Q: What is the target, and where does the binder sit?

A: It is the bacterial UPF0311 protein AUK25_00475. The site is a face of beta strands with neighboring loops, and the binder is a helical miniprotein of 79 residues. Structures and effects on binding are a prediction model's presumably reasonable guesses, not measurements.

Q: The target sequence is MAPKELRKVSIEPSLQLLYTSSVQVGPPLVVGSTPYGERRIIPIKGGAFEGPRLSGKILPGGADWQVIRTDGAAELEARYTLETDDGALIYVLNQGIRSGSKEVMGRLARGEKVHPSEYYFRTRPVFETGAPKYQWLHRIVTVATGERLPDQVIITVYEVT

The starting binder, our first template, is SEEYRATRLFVRMLSLAPANPEKAELLDRVFDILFAVDGKKRELIRRAYRAAKDRPDRNDPEVLVEILRREAEAIRAER

Computed backbone of the complex, before any changes:
């Protein structure tokens, strides 16, 4: 029997830039070991975002409620607010995974140079807003890449099209 | 504030790089420069903003990367 061709899909997803952001973070609040893993809370102190359809600032007061799992992966759960240049407020829930080899994660934790290609940092932000101009945010799916620096995190968000 | 405006210019530079191999090289260059200043990344971004803010070509990513490189060299020489 001849091998069959792989099934062709009707829609192939692609990515289009939504925005790039710098999330300014404070020192981790280390809660420690819990039944749910190693709990860390990373305060968000502010920042900025820039994209073709929306740009503005990141408001202080949010945090990333991280859990480090027993396999070493960090489960990320950031909650924060964007304020667009035209004054709209947008709630963000950004969940995802940061993982890599023990050596790479150790270098990253010590503040050593680690290129973003050496680790996995992927998230799926979701958005909520009452602003009429930005209601389309409720009807899209996004993914993001992250790059970790000692006092900030670069989060680049893409719409799945 | 000056720090906010500097951060906005920096993220604008990053957002102008499309997601393809040629622009991945640009981003790699930016991160190499940032890590070369060891703990002075925010100062570097502020210095680059001051050097760039009145330039007519301040939105050209290559101009901004060259300014970053120059200011990073200055920071390292001061240490």

What happens when binder Val11 goes to Ala?

A: Val11 rests against the target's Ser21, Ser22, Ala48 and Phe49. Predicted affinity decreases, and the candidate has no reliable placement. Alanine may leave too little hydrophobic surface here for this template.

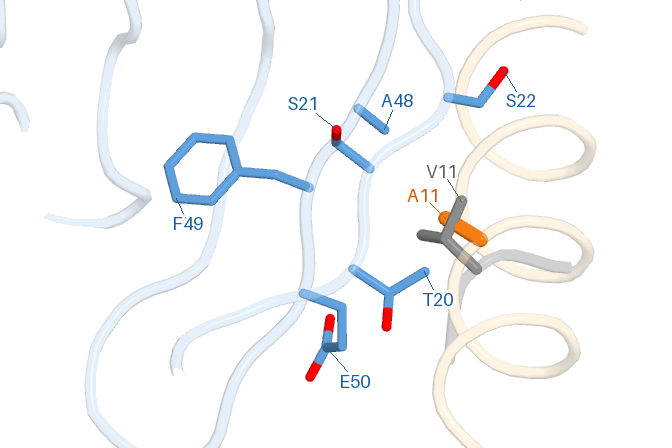
Val11 to Ala overlaid on the template near target Ala48 and Phe49, with the old side chain gray, the new orange and target residues blue. These views use one predicted model apiece and draw its polar contacts as dashes; the text follows the consensus of the predictions, so the two can differ.

Q: And Ser15 to Phe?

A: Ser15 touches target Glu50. Predicted affinity decreases, with the binding position uncertain. This template may not accommodate so large a ring.

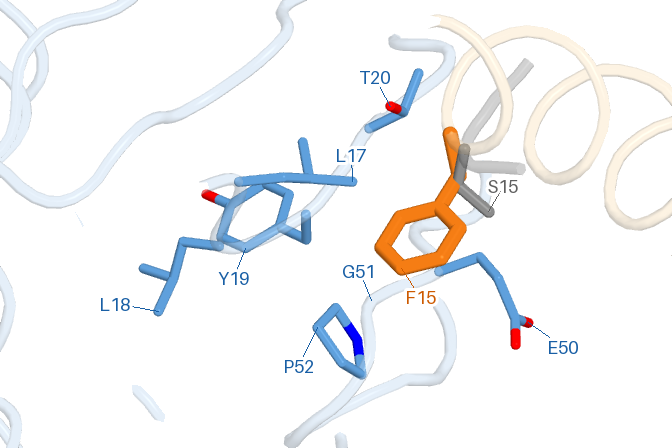
Ser15 to Phe overlaid near target Thr20, Glu50 and Pro52.

Q: What about Arg12 to Lys, Ala19 to Trp and Arg42 to His?

A: Arg12 contacts target Glu50, Ala19 has no steady partner, and Arg42 forms a salt bridge with target Asp151. Together they decrease predicted affinity and leave the docking unresolved. A lost charge pair or tryptophan's bulk could be responsible.

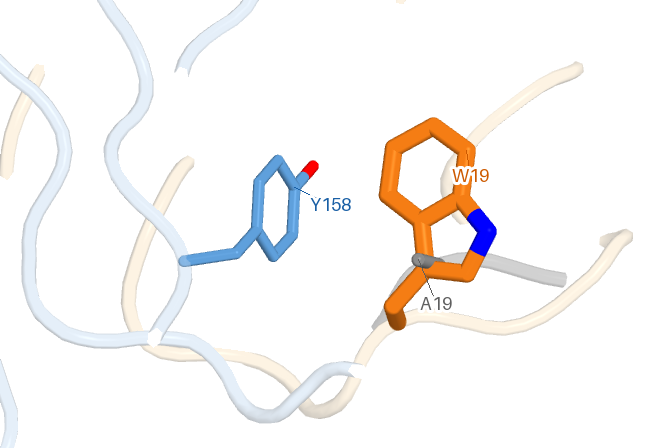
Ala19 to Trp overlaid near target Tyr158.

Q: Arg8 to Met, Leu14 to Asn and Phe35 to Val?

A: Arg8 forms salt bridges with target Glu50 and Asp85, Leu14 meets Thr20, and Phe35 lies against Lys113 and Leu149. Predicted affinity decreases, and no dependable complex emerges. Removing both charge and hydrophobic bulk probably hurts, though the effects cannot be separated.

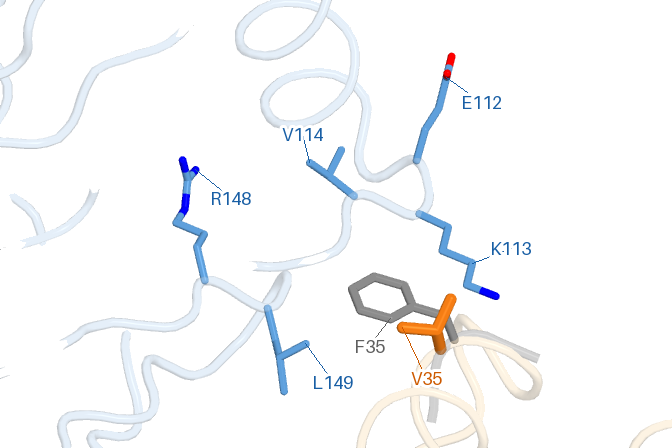
Phe35 to Val overlaid near target Lys113 and Leu149.

Q: Suppose Val11 to Ala comes with Pro18 to Lys and Arg42 to Gln?

A: Val11 sits by target Ala48 and Phe49, Pro18 has no steady contact, and Arg42 pairs with Asp151. Predicted affinity increases greatly, and this becomes the template. Lys18 forms a salt bridge with target Glu147 and a hydrogen bond with Thr156, while Ala11 and Gln42 only graze the target. Binder Tyr4 gains a hydrogen bond to the Gly56 backbone, and binder Thr7 and Phe10 pick up contacts. Lysine's reach, or relieving the helix of a proline, may explain the gain, but neither is isolated.

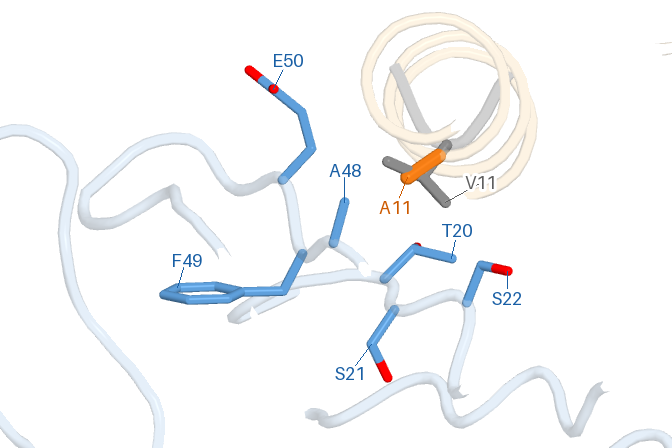
Val11 to Ala near target Thr20, Ala48 and Glu50.

Q: How about Ser15 to Ala, Phe35 to His and Lys41 to Phe?

A: Ser15 hydrogen-bonds to the target's Glu50 backbone, Phe35 covers Lys113 through Pro116 and Leu149, and Lys41 brushes Leu149 and Pro150. There is a large decrease in predicted affinity, with no trustworthy placement. Losing the serine hydroxyl or putting polar histidine against Leu149 may contribute.

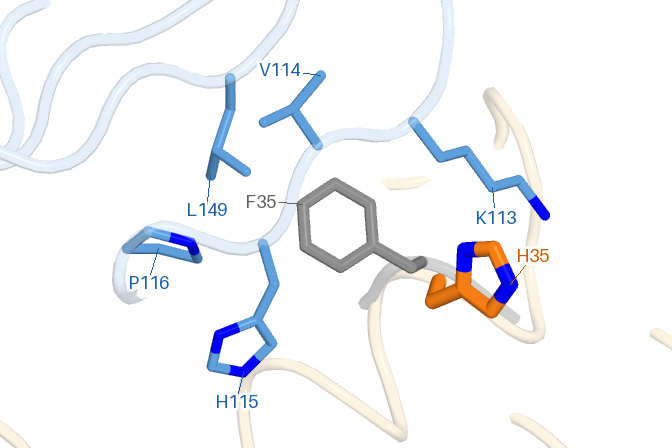
Phe35 to His overlaid near target Lys113, Pro116 and Leu149.

Q: Arg12 to Glu, Phe31 to Leu and Asp38 to Glu?

A: Arg12 now has a salt bridge to target Glu50, Phe31 contacts Pro116, Glu147, Leu149 and Ile154, and Asp38 touches Lys113. Predicted affinity decreases sharply, and the docking is unclear. Glu12 would probably repel Glu50, and leucine may underfill the ring's space.

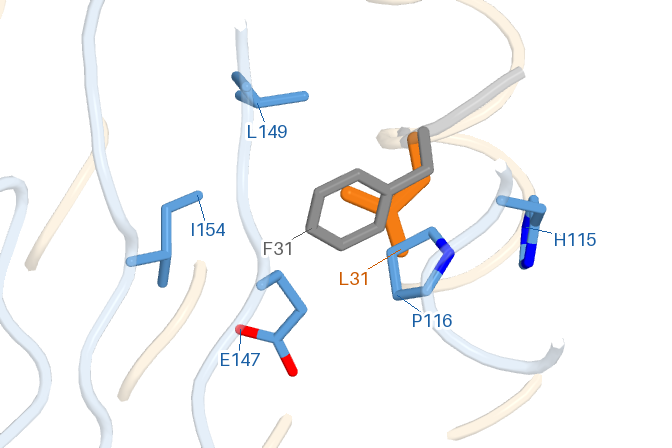
Phe31 to Leu overlaid near target Pro116, Leu149 and Ile154.

Q: What does Tyr4 to Phe do alone?

A: Tyr4 lies on target Ala48, Gly56 and Lys57, hydrogen-bonding to the Gly56 backbone. The mutation greatly decreases predicted affinity and leaves the position unsettled. Only the hydroxyl is removed, which suggests it helps anchor the first helix.

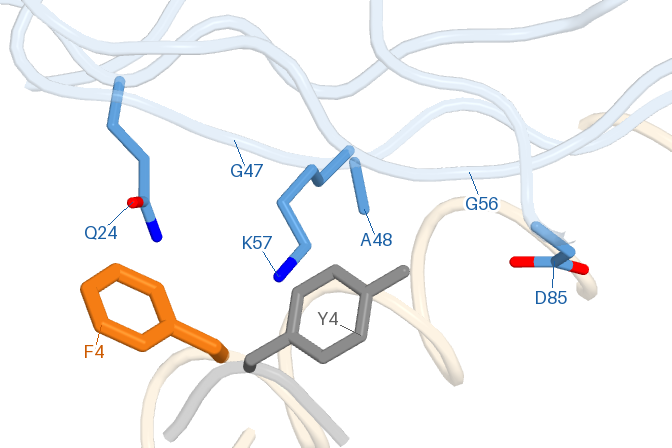
Tyr4 to Phe overlaid near target Gly56 and Lys57.

Q: And Phe10 to Met, Ala11 to Phe and Lys18 to Gln?

A: Phe10 meets target Ile154, Ala11 skims Thr20, Ala48 and Glu50, and Lys18 bonds with Glu147 and Thr156. Predicted affinity decreases steeply, without a credible arrangement. Glutamine cannot keep the salt bridge, and Phe11 may crowd the strands.

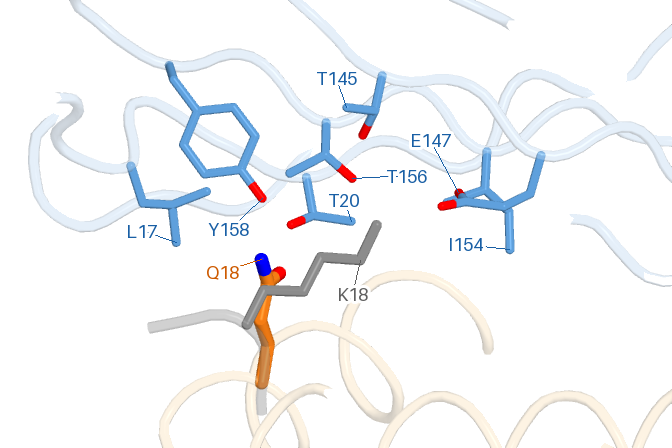
Lys18 to Gln overlaid near target Glu147 and Thr156.

Q: Asp38 to Asn?

A: Asp38, in a binder loop, touches target Lys113. The decrease in predicted affinity is large, and the placement becomes unreliable. Negative charge may help near that lysine, but so modest a contact does not fully explain the result.

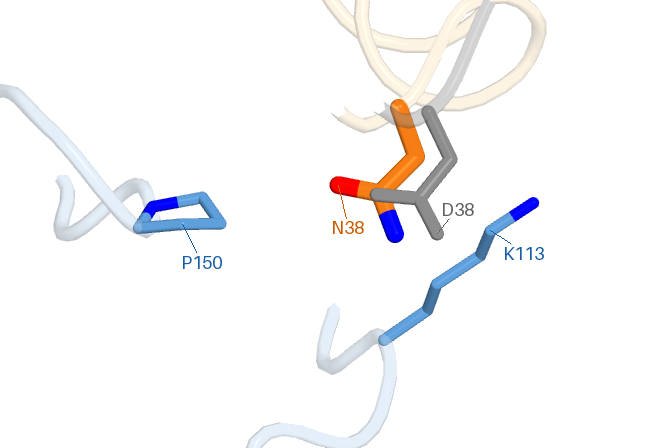
Asp38 to Asn overlaid near target Lys113 and Pro150.

Q: What about Ser15 to Phe on the current template?

A: Ser15 holds the target's Glu50 backbone by a hydrogen bond. Predicted affinity increases, and the mutation is carried forward. The ring spreads over target Leu17, Tyr19, Thr20, Glu50, Gly51 and Pro52, and the backbones of Phe15 and Ala11 hydrogen-bond to Thr20. Since the same mutation hurt the starting design, the intervening changes presumably seat the helix so that the ring fits.

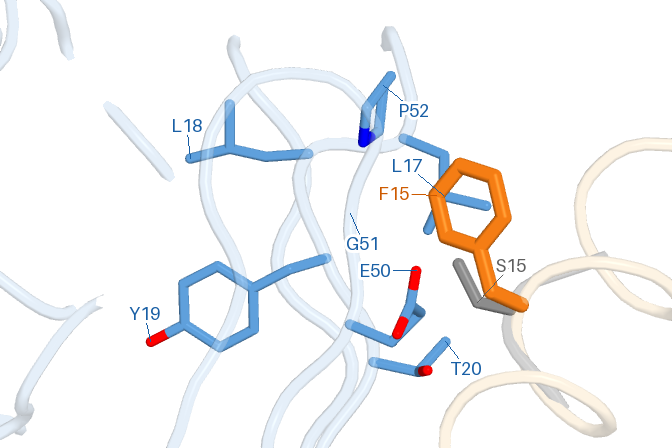
Ser15 to Phe near target Leu17, Thr20 and Pro52.

Q: Arg8 to Asn, Arg12 to Asn and Asp28 to Ala?

A: Both arginines pair with target Glu50, Arg8 also with Asp85, and Asp28 hydrogen-bonds to His115. Predicted affinity decreases greatly, with no convincing fit. Short, neutral asparagines probably cannot satisfy the acidic patch, and losing Asp28 may add to the cost.

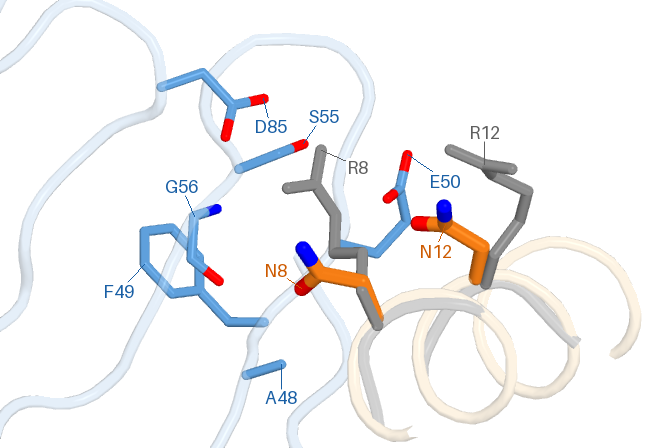
Arg8 to Asn and Arg12 to Asn overlaid near target Glu50 and Asp85.

Q: How do Arg12 to Leu, Leu14 to Val and Ala19 to Leu fare?

A: Arg12 pairs with target Glu50, Leu14 contacts Thr20 and Ile154, and Ala19 just reaches Leu17. They bring a large decrease in predicted affinity. Val14 keeps the same partners and Leu19 rests on Leu17, but Leu12 touches Glu50 without a salt bridge, a plausible cause. Binder Ala11 also loses target Phe49, and Phe15 loses Glu50.

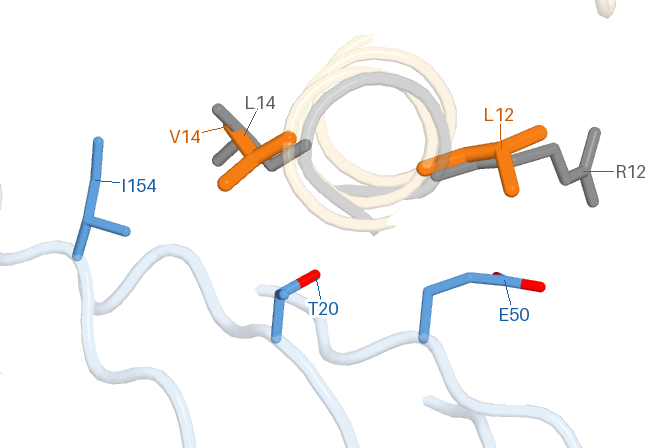
Leu14 to Val and Arg12 to Leu near target Thr20, Glu50 and Ile154.

Q: And Tyr4 to Phe with Phe15 in place?

A: Tyr4 still hydrogen-bonds to the target's Gly56 backbone. Predicted affinity decreases, though less than before. Phe4 keeps its contacts with Ala48, Gly56 and Lys57 but lacks that bond, again pointing to the hydroxyl. Binder Arg8 slips off target Ser55, and Ala11 off Phe49.

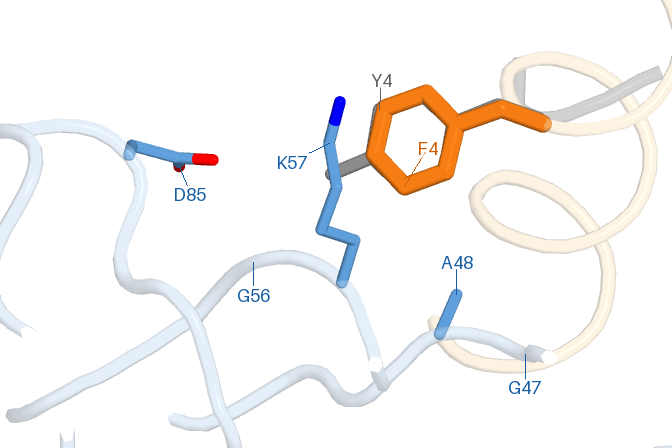
Tyr4 to Phe near target Ala48, Gly56 and Lys57.

Q: Glu3 to Ala, Lys41 to Thr and Asn59 to Asp?

A: Glu3 grazes target Gln24, Lys41 lies against Leu149 and Pro150, and Asn59 has no steady partner. Predicted affinity increases, so all three enter the template. Thr41 hydrogen-bonds to target Asp151 and Gln152, binder Leu34 reaches Leu149, and Gln42 settles against Gln24. Ala3 and Asp59 make no lasting contact, so the short, polar threonine is the likeliest contributor, though it is not tested alone.

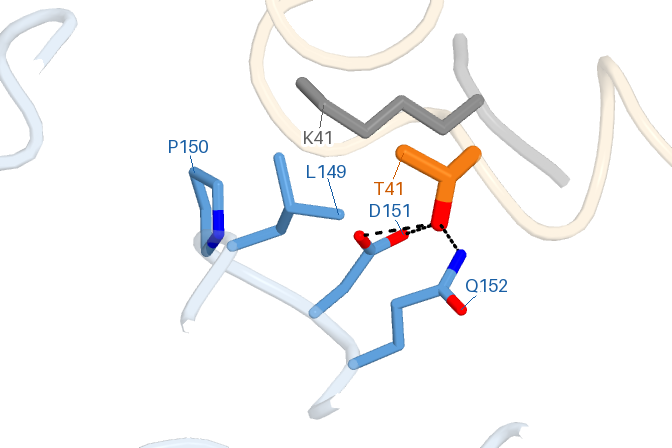
Lys41 to Thr near target Asp151 and Gln152.

Q: What about Tyr4 to Phe, Ala17 to Leu and Phe35 to Leu?

A: Tyr4 contacts target Ala48, Gly56 and Lys57, Ala17 has no steady partner, and Phe35 spans Gly111 to Lys113, Leu149 and Pro150. Predicted affinity decreases heavily, and the docking is indeterminate. Leucine may cover too little of those loops. Phe4 may also cost something, although this template lacks the Gly56 hydrogen bond.

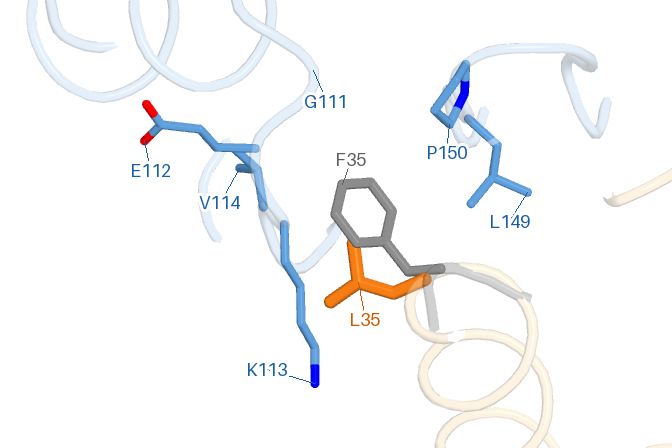
Phe35 to Leu overlaid near target Lys113, Leu149 and Pro150.

Q: Which design comes out best overall?

A: The one carrying Glu3 to Ala, Val11 to Ala, Ser15 to Phe, Pro18 to Lys, Lys41 to Thr, Arg42 to Gln and Asn59 to Asp. Its modelled interface is confident, and its predicted affinity is far above the start's.

Its sequence is SEAYRATRLFARMLFLAKANPEKAELLDRVFDILFAVDGKTQELIRRAYRAAKDRPDRDDPEVLVEILRREAEAIRAER

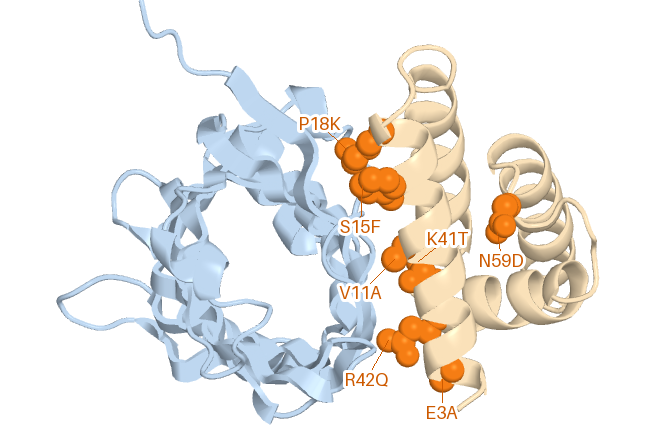
The final complex, target pale blue and binder pale orange, with mutated side chains as orange spheres.

Q: What does this target want from a binder?

A: Along the first helix, the predictions favor Tyr4 with its hydroxyl and positive side chains facing target acids: Arg8 and Arg12 at Glu50, Arg8 also at Asp85, and Lys18 at Glu147. Between them, Phe10 and Leu14 cover target Ile154. Small Ala11 and aromatic Phe15 are favored only in context, as each hurts the starting design alone.

Further along, they favor binder Phe31 and Phe35 against target Lys113 and Leu149, Asp38 near Lys113, and neutral, polar Thr41 and Gln42 at Asp151. They disfavor removing the tyrosine hydroxyl or Asp38's charge. Neutralizing or reversing the positive charges and shrinking the rings also look unfavorable, though that evidence comes from combined mutations.